# Mutations in a minibinder against a Duganella NusG-like protein

The target was a NusG-like N-terminal domain-containing protein from unclassified Duganella.

Target sequence: MNDASPNPWLVLRTRSRQENVVQEVLRQRQIHSYLPKHREAAKPTETALFPGYIFVQPRPEQVSALRTVRGSCGLLMSCGRHAQVAANDVLAIRIMVGSGAPLDVHADLVAGQPMEVIAGPFKHAQGQFVSVGRQRRLVINLHLIGRGLSVEIDAAHVRPLANAA

Starting binder sequence: MRERLSLSDERIVRTLLRILAETRPDDDPELQLVRRFAEDGPDEESRRVLRRIARDVAEEYGYETD

Co-folded model of the target and the binder:
Amino acid sequence: MNDASPNPWLVLRTRSRQENVVQEVLRQRQIHSYLPKHREAAKPTETALFPGYIFVQPRPEQVSALRTVRGSCGLLMSCGRHAQVAANDVLAIRIMVGSGAPLDVHADLVAGQPMEVIAGPFKHAQGQFVSVGRQRRLVINLHLIGRGLSVEIDAAHVRPLANAA
Amino acid sequence: MRERLSLSDERIVRTLLRILAETRPDDDPELQLVRRFAEDGPDEESRRVLRRIARDVAEEYGYETD
Repeated sequence: MNDASPNPWLVLRTRSRQENVVQEVLRQRQIHSYLPKHREAAKPTETALFPGYIFVQPRPEQVSALRTVRGSCGLLMSCGRHAQVAANDVLAIRIMVGSGAPLDVHADLVAGQPMEVIAGPFKHAQGQFVSVGRQRRLVINLHLIGRGLSVEIDAAHVRPLANAA
Repeated sequence: MRERLSLSDERIVRTLLRILAETRPDDDPELQLVRRFAEDGPDEESRRVLRRIARDVAEEYGYETD
């Protein structure tokens, strides 16, 4: 049984429109990364959901190698340490992107009620449940980059988290 | 070297589980998520989402997918 703690998710800044180039270099160096992308039906290509940022999950010995990745601008810092993103937030983003549902990326961070999705296309995602006008939305707040990601969700498909994070 | 993955849902999910089990601790949230998706019933929406996640993760680890 593997009892090791998972390596943390960090945020690597990139130059604009260099996200795919940076991800390819990371892959060649066997440094795990996630670059969420969005394709609108009317557009021919996918674009980065959070331009200028890529999520990375380096082993501790790989962190220094990130300085020499072409197109990167360094890891985000918080309080003198590499800023971390919760694995559940990364998972929720993967679920929301994988669903194909319309997503909204917004510059404001939205406080809501912590919820787990128990049915529908976003099943197992965890995030903030909020009402915006008449819409009910699941929101993932990425405080480190000052962005939120949200999707419209059916209130019947969510329940409060039993152990609020 | 890239390996080409089968497009069948079952093979893609097995490959994803193998990759995560080899690289992650058992309590890893992504590994637990994939296990829960694999145990769910015939919900086509959940299966479609899992297929996309599995394909993306496999590509992140260097596997070629179609």

All structures and binding outcomes described here were predicted by computation, and none was measured.

1. The first mutant paired p.Pro29Val with p.Glu60Met. Pro29, in binder helix 2, rested against target Ala87, while Glu60, in helix 3, hydrogen-bonded to target His32, touched Tyr34 and formed a salt bridge with Arg94. Predicted binding was far weaker, and the starting design remained the running best. No reliable complex emerged. Methionine cannot reproduce glutamate's polar contacts, a plausible cause, although the mutations were not separated.

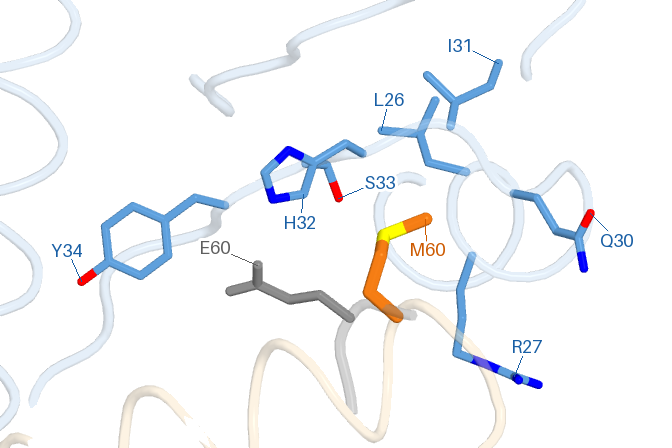
p.Glu60Met near target His32, Ser33 and Tyr34, with the old side chain gray, the new one orange and target residues blue. Each close-up shows one of several predicted models, with close polar atoms joined by dashes; a bond that most other predictions lack is treated as absent in the text.

2. In helix 3, p.Ile53Phe and p.Tyr61Phe changed an isoleucine lying against target Arg94 and Ile95 and a tyrosine against target His32. The pair was predicted to diminish binding and was dropped. The binder could not be placed with confidence, leaving open whether added bulk or the missing hydroxyl mattered.

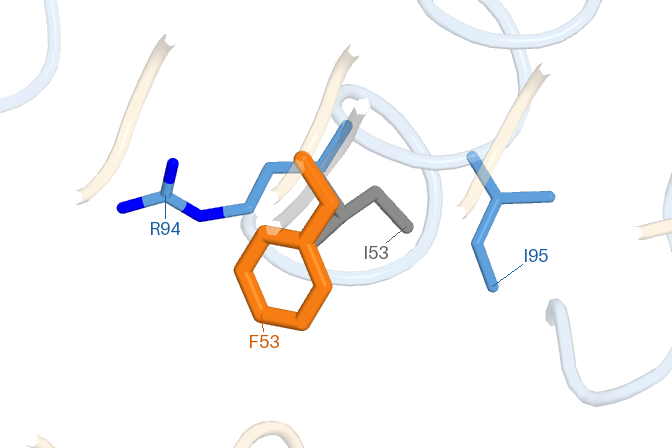
p.Ile53Phe beside target Arg94 and Ile95.

3. The mutation p.Gly62Glu gave a side chain to a loop glycine that grazed target Arg27. Predicted affinity decreased sharply, so glycine stayed. An acid near arginine might look attractive, but there was no dependable pose to explain the loss.

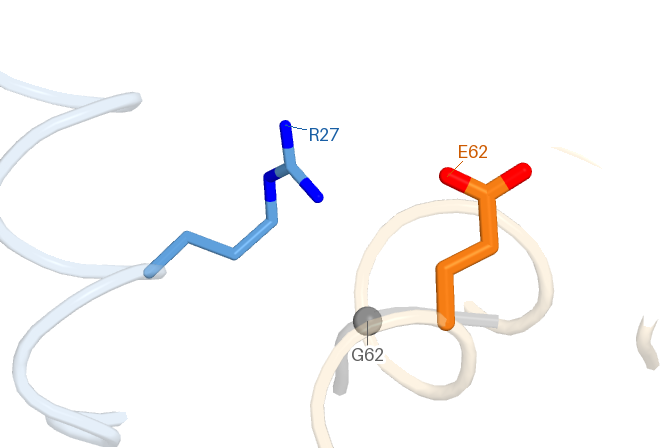
p.Gly62Glu near target Arg27.

4. With p.Pro25Met, a loop proline resting on target Pro6 became a longer, flexible residue. The change was predicted to be harmless but brought no gain and was not kept. Methionine reached target Asn2 and Ala4 instead, apparently an even trade along the target's N-terminal tail.

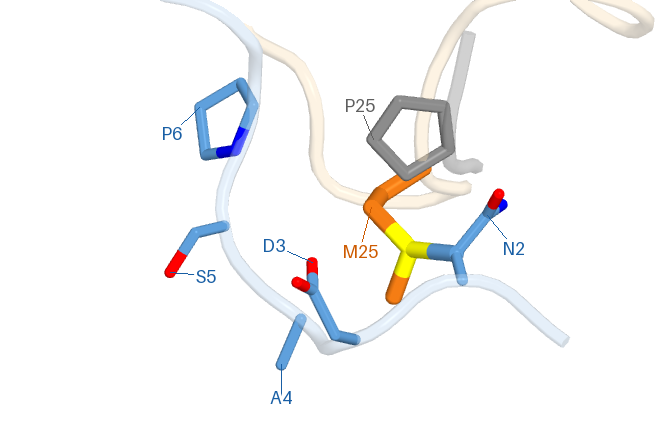
p.Pro25Met alongside target Asn2 through Pro6.

5. This mutant combined p.Pro29Val, next to target Ala87, with p.Glu45Ala, where helix 3 met target Pro121. It was predicted to bind more tightly and became the running best. Val29 touched target Leu91 as well as Ala87, Ala45 stayed against Pro121, and several contacts shifted elsewhere. Broader hydrophobic packing by valine may have helped, though neither mutation was isolated. The result also cast more suspicion on methionine in the first mutant.

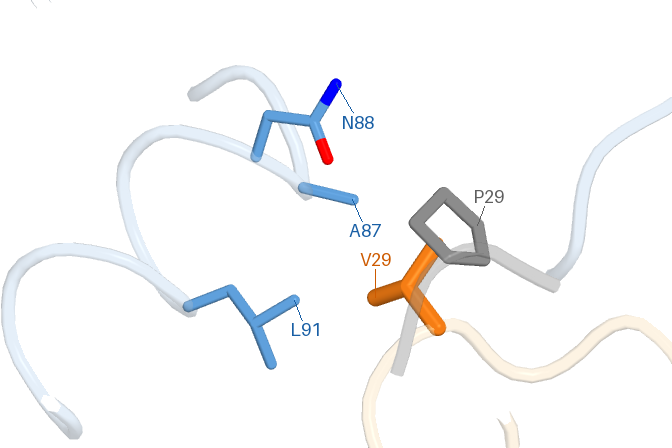
p.Pro29Val with target Ala87, Asn88 and Leu91.

6. Two acids changed length in p.Asp28Glu and p.Glu60Asp. Loop residue Asp28 only brushed target Gln57, whereas Glu60 now hydrogen-bonded to target His32 and the Ser33 backbone. Together they were predicted to be very harmful, and neither was retained. No trustworthy pose resulted. Since charge was conserved, side-chain reach or local conformation probably mattered at one or both sites.

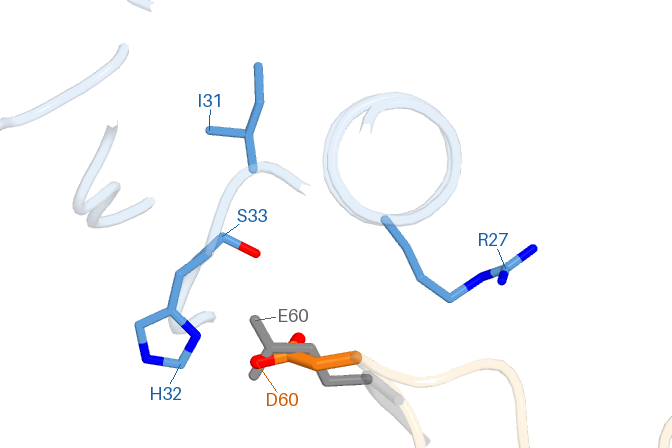
p.Glu60Asp near target Arg27, His32 and Ser33.

7. Next, p.Asp28Ser alone replaced the aspartate at the edge of target Gln57. Predicted binding was much weaker than for the running best. Serine skimmed target His32 and Gln57, but the binder shifted, losing its Arg36 salt bridge to target Glu116 and its Glu60 hydrogen bond to His32. Asp28 may therefore support the binding geometry indirectly.

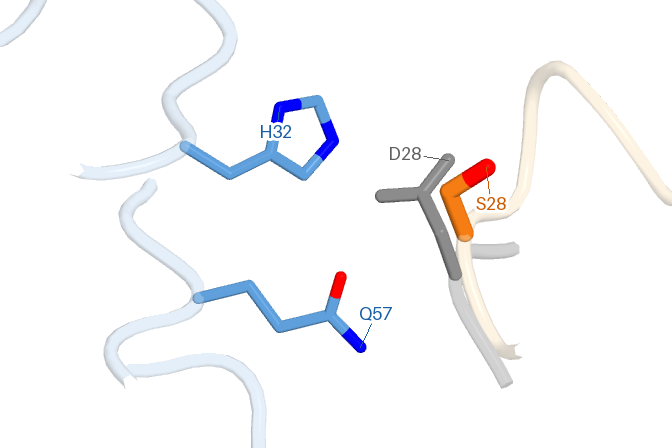
p.Asp28Ser near target His32 and Gln57, with the old binder superposed on the new pose.

8. The mutation p.Asp43Glu lengthened a loop acid in marginal contact with target Lys123. Predicted affinity decreased, and aspartate stayed. Glutamate grazed target Gly120 instead, while binder Val49 gained contact with target Ser99 and binder Arg36 lost its bridge to target Glu116. The extra methylene perhaps altered how the neighboring helices sat.

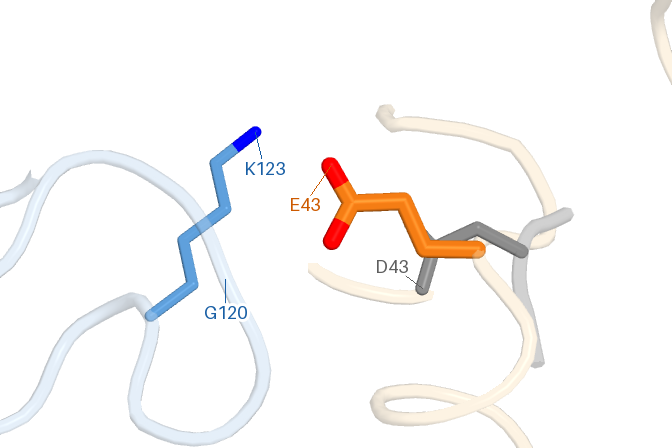
p.Asp43Glu with target Gly120 and Lys123.

9. In helix 3, p.Arg48Asn replaced an arginine that lay against target Ser99 and hydrogen-bonded to its backbone. This mutant was predicted to bind far more weakly and was discarded. Its placement was uncertain, but asparagine, although a hydrogen-bond donor, is probably too short to reach that backbone.

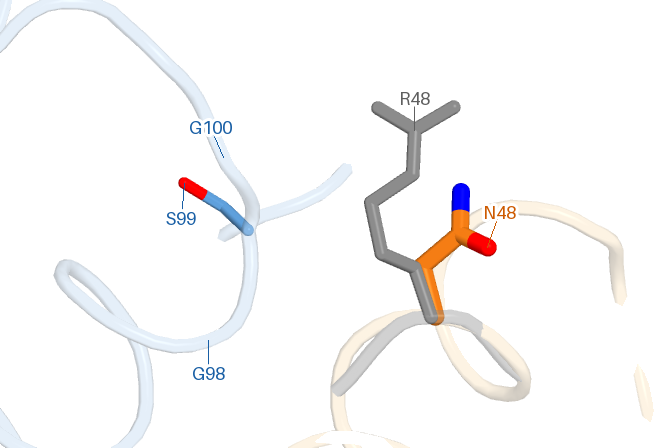
p.Arg48Asn beside target Gly98, Ser99 and Gly100.

10. Here p.Leu5Ile altered a loop residue without persistent target contact, and p.Ala45Glu restored the original residue facing target Pro121. Predicted binding was stronger, and both entered the running best. Ile5 made no lasting contact either, Glu45 still met Pro121, and binder Val49 regained target Ser99. These contacts hardly explain the gain, but they suggest that alanine had not been essential in mutant 5.

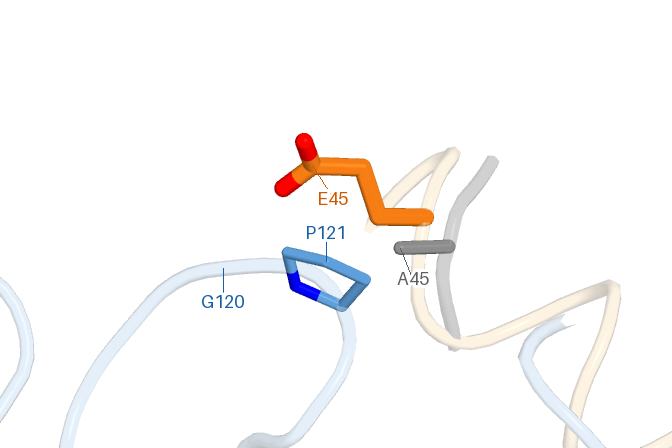
p.Ala45Glu next to target Gly120 and Pro121.

11. The mutation p.Leu33Phe put an aromatic ring on helix 2, where leucine nestled against target Leu91, Ile95 and His124. It was predicted to boost binding and was carried forward. Phenylalanine kept the same partners, probably filling this largely hydrophobic patch more completely. Binder Arg36 gained a hydrogen bond to His124 and binder Val29 reached target Asn88, although salt bridges from binder Asp40 to target Lys123 and binder Asp56 to target Arg94 disappeared.

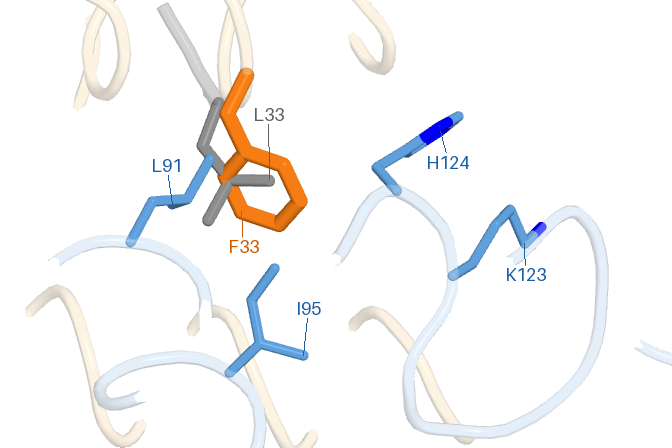
p.Leu33Phe among target Leu91, Ile95 and His124.

12. A helical turn further on, p.Arg36Glu reversed the charge of the residue that leaned on and hydrogen-bonded to target His124. Predicted affinity decreased steeply, and arginine was retained. Glutamate found no stable partner. It probably lacked the reach, and may have been repelled by target Glu116, an earlier partner of the arginine.

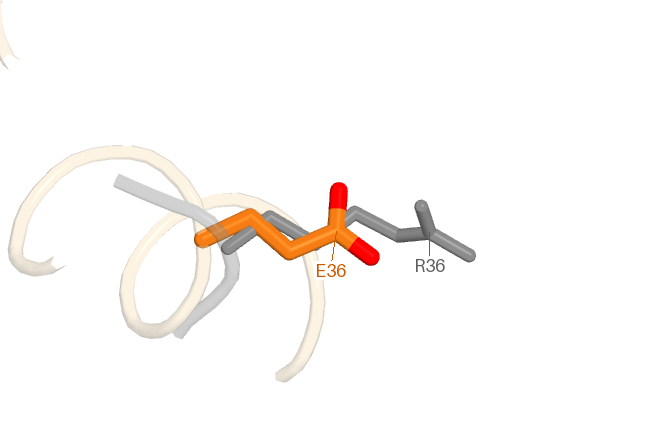
p.Arg36Glu, with the old binder superposed on the new pose and no target residue near enough to draw.

13. With p.Asp27Ser, a loop residue touching target Pro6 lost its charge. Predicted binding was essentially unchanged, so the running best stood. Serine hydrogen-bonded to the backbone of target Ala4, again suggesting that contacts along this tail were interchangeable.

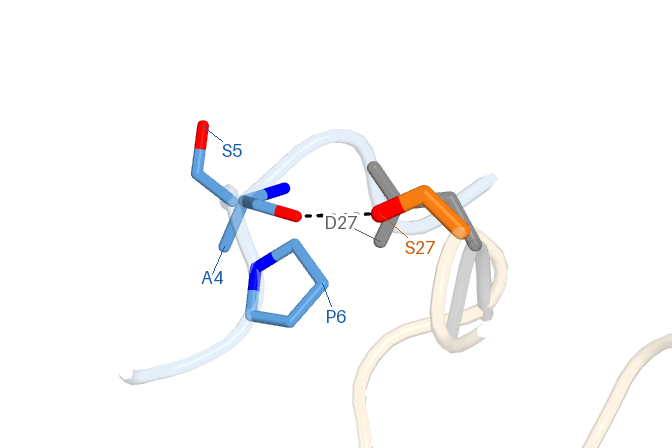
p.Asp27Ser alongside target Ala4, Ser5 and Pro6.

14. The mutation p.Gly62Asp replaced the loop glycine just within reach of target Arg27. It was predicted to be harmless, without benefit, and was not adopted. Aspartate settled against Arg27. Negative charge alone thus seems unlikely to explain mutant 3, which differed in both side-chain length and background sequence.

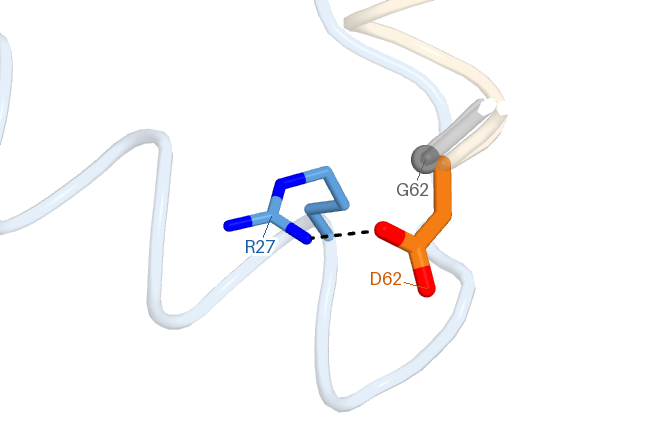
p.Gly62Asp beside target Arg27.

15. This mutant carried p.Glu30Asp and p.Val49Ile. Glu30, in helix 2, lay across target Leu91 and Arg94 and formed a salt bridge with the latter; Val49, in helix 3, fitted against target Ile95, Gly98 and Ser99. The pair was predicted to diminish binding greatly and was dropped. Without a reliable pose, a shortened acid and crowding by isoleucine both remained possible causes.

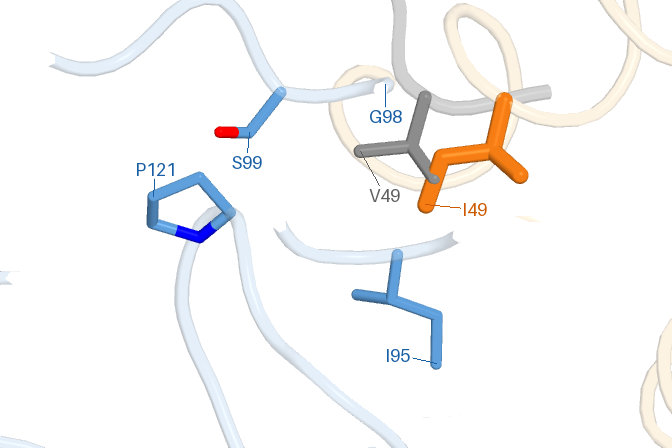
p.Val49Ile with target Ile95, Gly98, Ser99 and Pro121.

16. Then p.Glu30Tyr and p.Arg48His replaced the acid paired with target Arg94 and the arginine bonded to the target Ser99 backbone. Predicted binding was far weaker, leaving the running best in place. Tyrosine kept the packing against target Leu91 and Arg94, with a hydrogen bond replacing the salt bridge, while histidine scarcely reached target Gly98 and Ser99. Binder Arg52 also lost its hold on target Lys37 and Val97. Losing either the ion pair or the backbone bonds could have contributed.

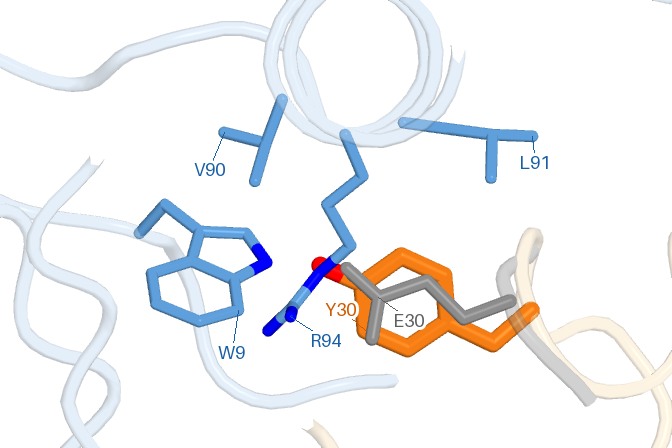
p.Glu30Tyr near target Trp9, Val90, Leu91 and Arg94.

17. In helix 2, p.Glu30Ala trimmed the same partner of target Arg94, and p.Phe37Trp enlarged a ring resting on target His124. The combination was predicted to be very harmful and was not kept. No convincing complex was obtained, so the missing carboxylate and the bulkier ring could not be distinguished as causes.

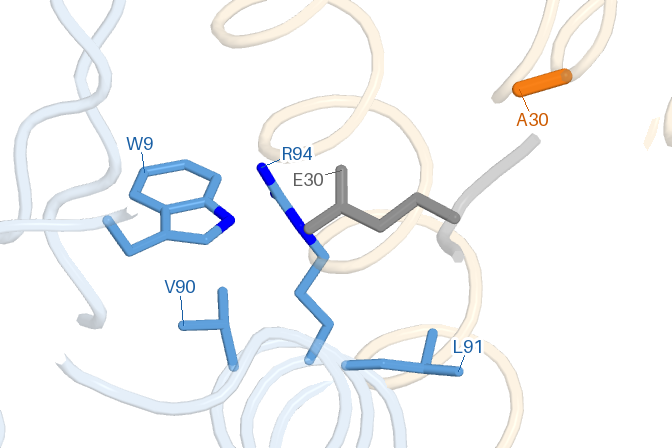
p.Glu30Ala near target Leu91 and Arg94, with the mutant superposed on the earlier design's pose.

18. The mutation p.Glu60Gly removed the side chain that hydrogen-bonded to target His32, touched Ser33 and Tyr34, and paired with Arg94. Predicted affinity decreased greatly, and glutamate stayed. Glycine merely brushed target Arg27, and binder Arg52 and Glu59 lost hydrogen bonds to target Lys37 and Arg27, respectively. A regained bridge from binder Asp56 to Arg94 evidently did not compensate. Glu60 probably anchored this end of helix 3, which glycine may also have loosened.

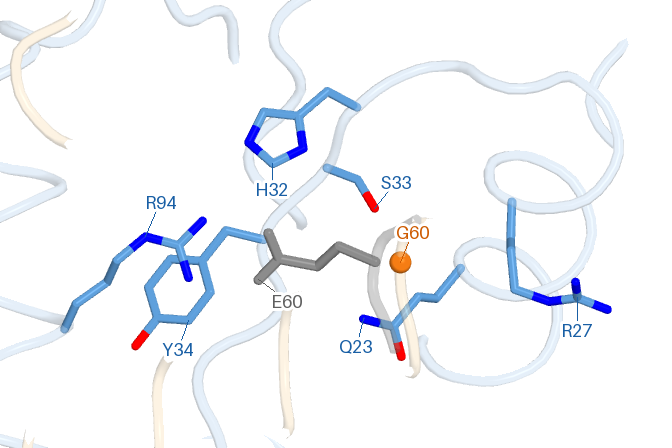
p.Glu60Gly with target Arg27, His32, Ser33, Tyr34 and Arg94.

The best design overall was mutant 11, carrying p.Leu5Ile, p.Pro29Val and p.Leu33Phe, with position 45 back at glutamate. It was predicted to bind far more tightly than the starting design, with a confidently modelled interface.

Final binder sequence: MRERISLSDERIVRTLLRILAETRPDDDVELQFVRRFAEDGPDEESRRVLRRIARDVAEEYGYETD

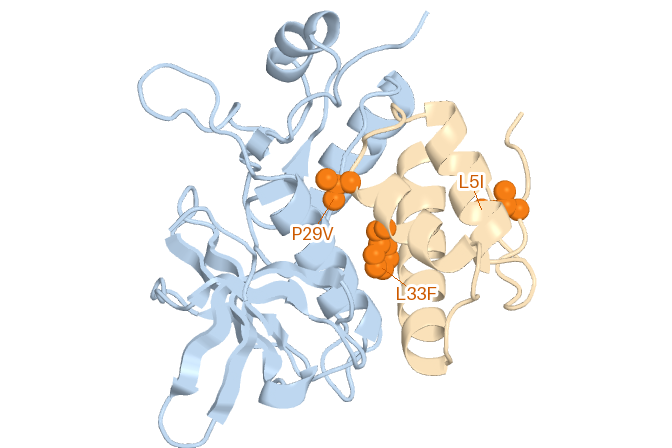
The final complex, with the target pale blue, the binder pale orange and side chains that differ from the start as orange spheres.

Against this target, the predictions favored hydrophobic packing on the helix bearing Ala87, Leu91 and Ile95. The clearest gain came from phenylalanine at binder position 33, with valine at 29 probably helpful and valine retained at 49. Around that patch they favored long, charged binder side chains: Arg36 for target His124, Arg48 for the target Ser99 backbone, and Glu60 for target His32 and Arg94. Binder Glu30, also paired with Arg94, probably belonged with them, though it was never mutated alone.

The predictions argued against shortening those charged residues, reversing the charge at 36, or replacing binder Asp28 and Asp43 merely because their contacts looked slight. Larger side chains at 37, 49 and 53 appeared only in unfavorable double mutants, so they warranted caution. Binder loop positions 25 and 27 tolerated the substitutions tried, and 62 accepted aspartate although glutamate had fared badly, but none of these changes improved predicted binding.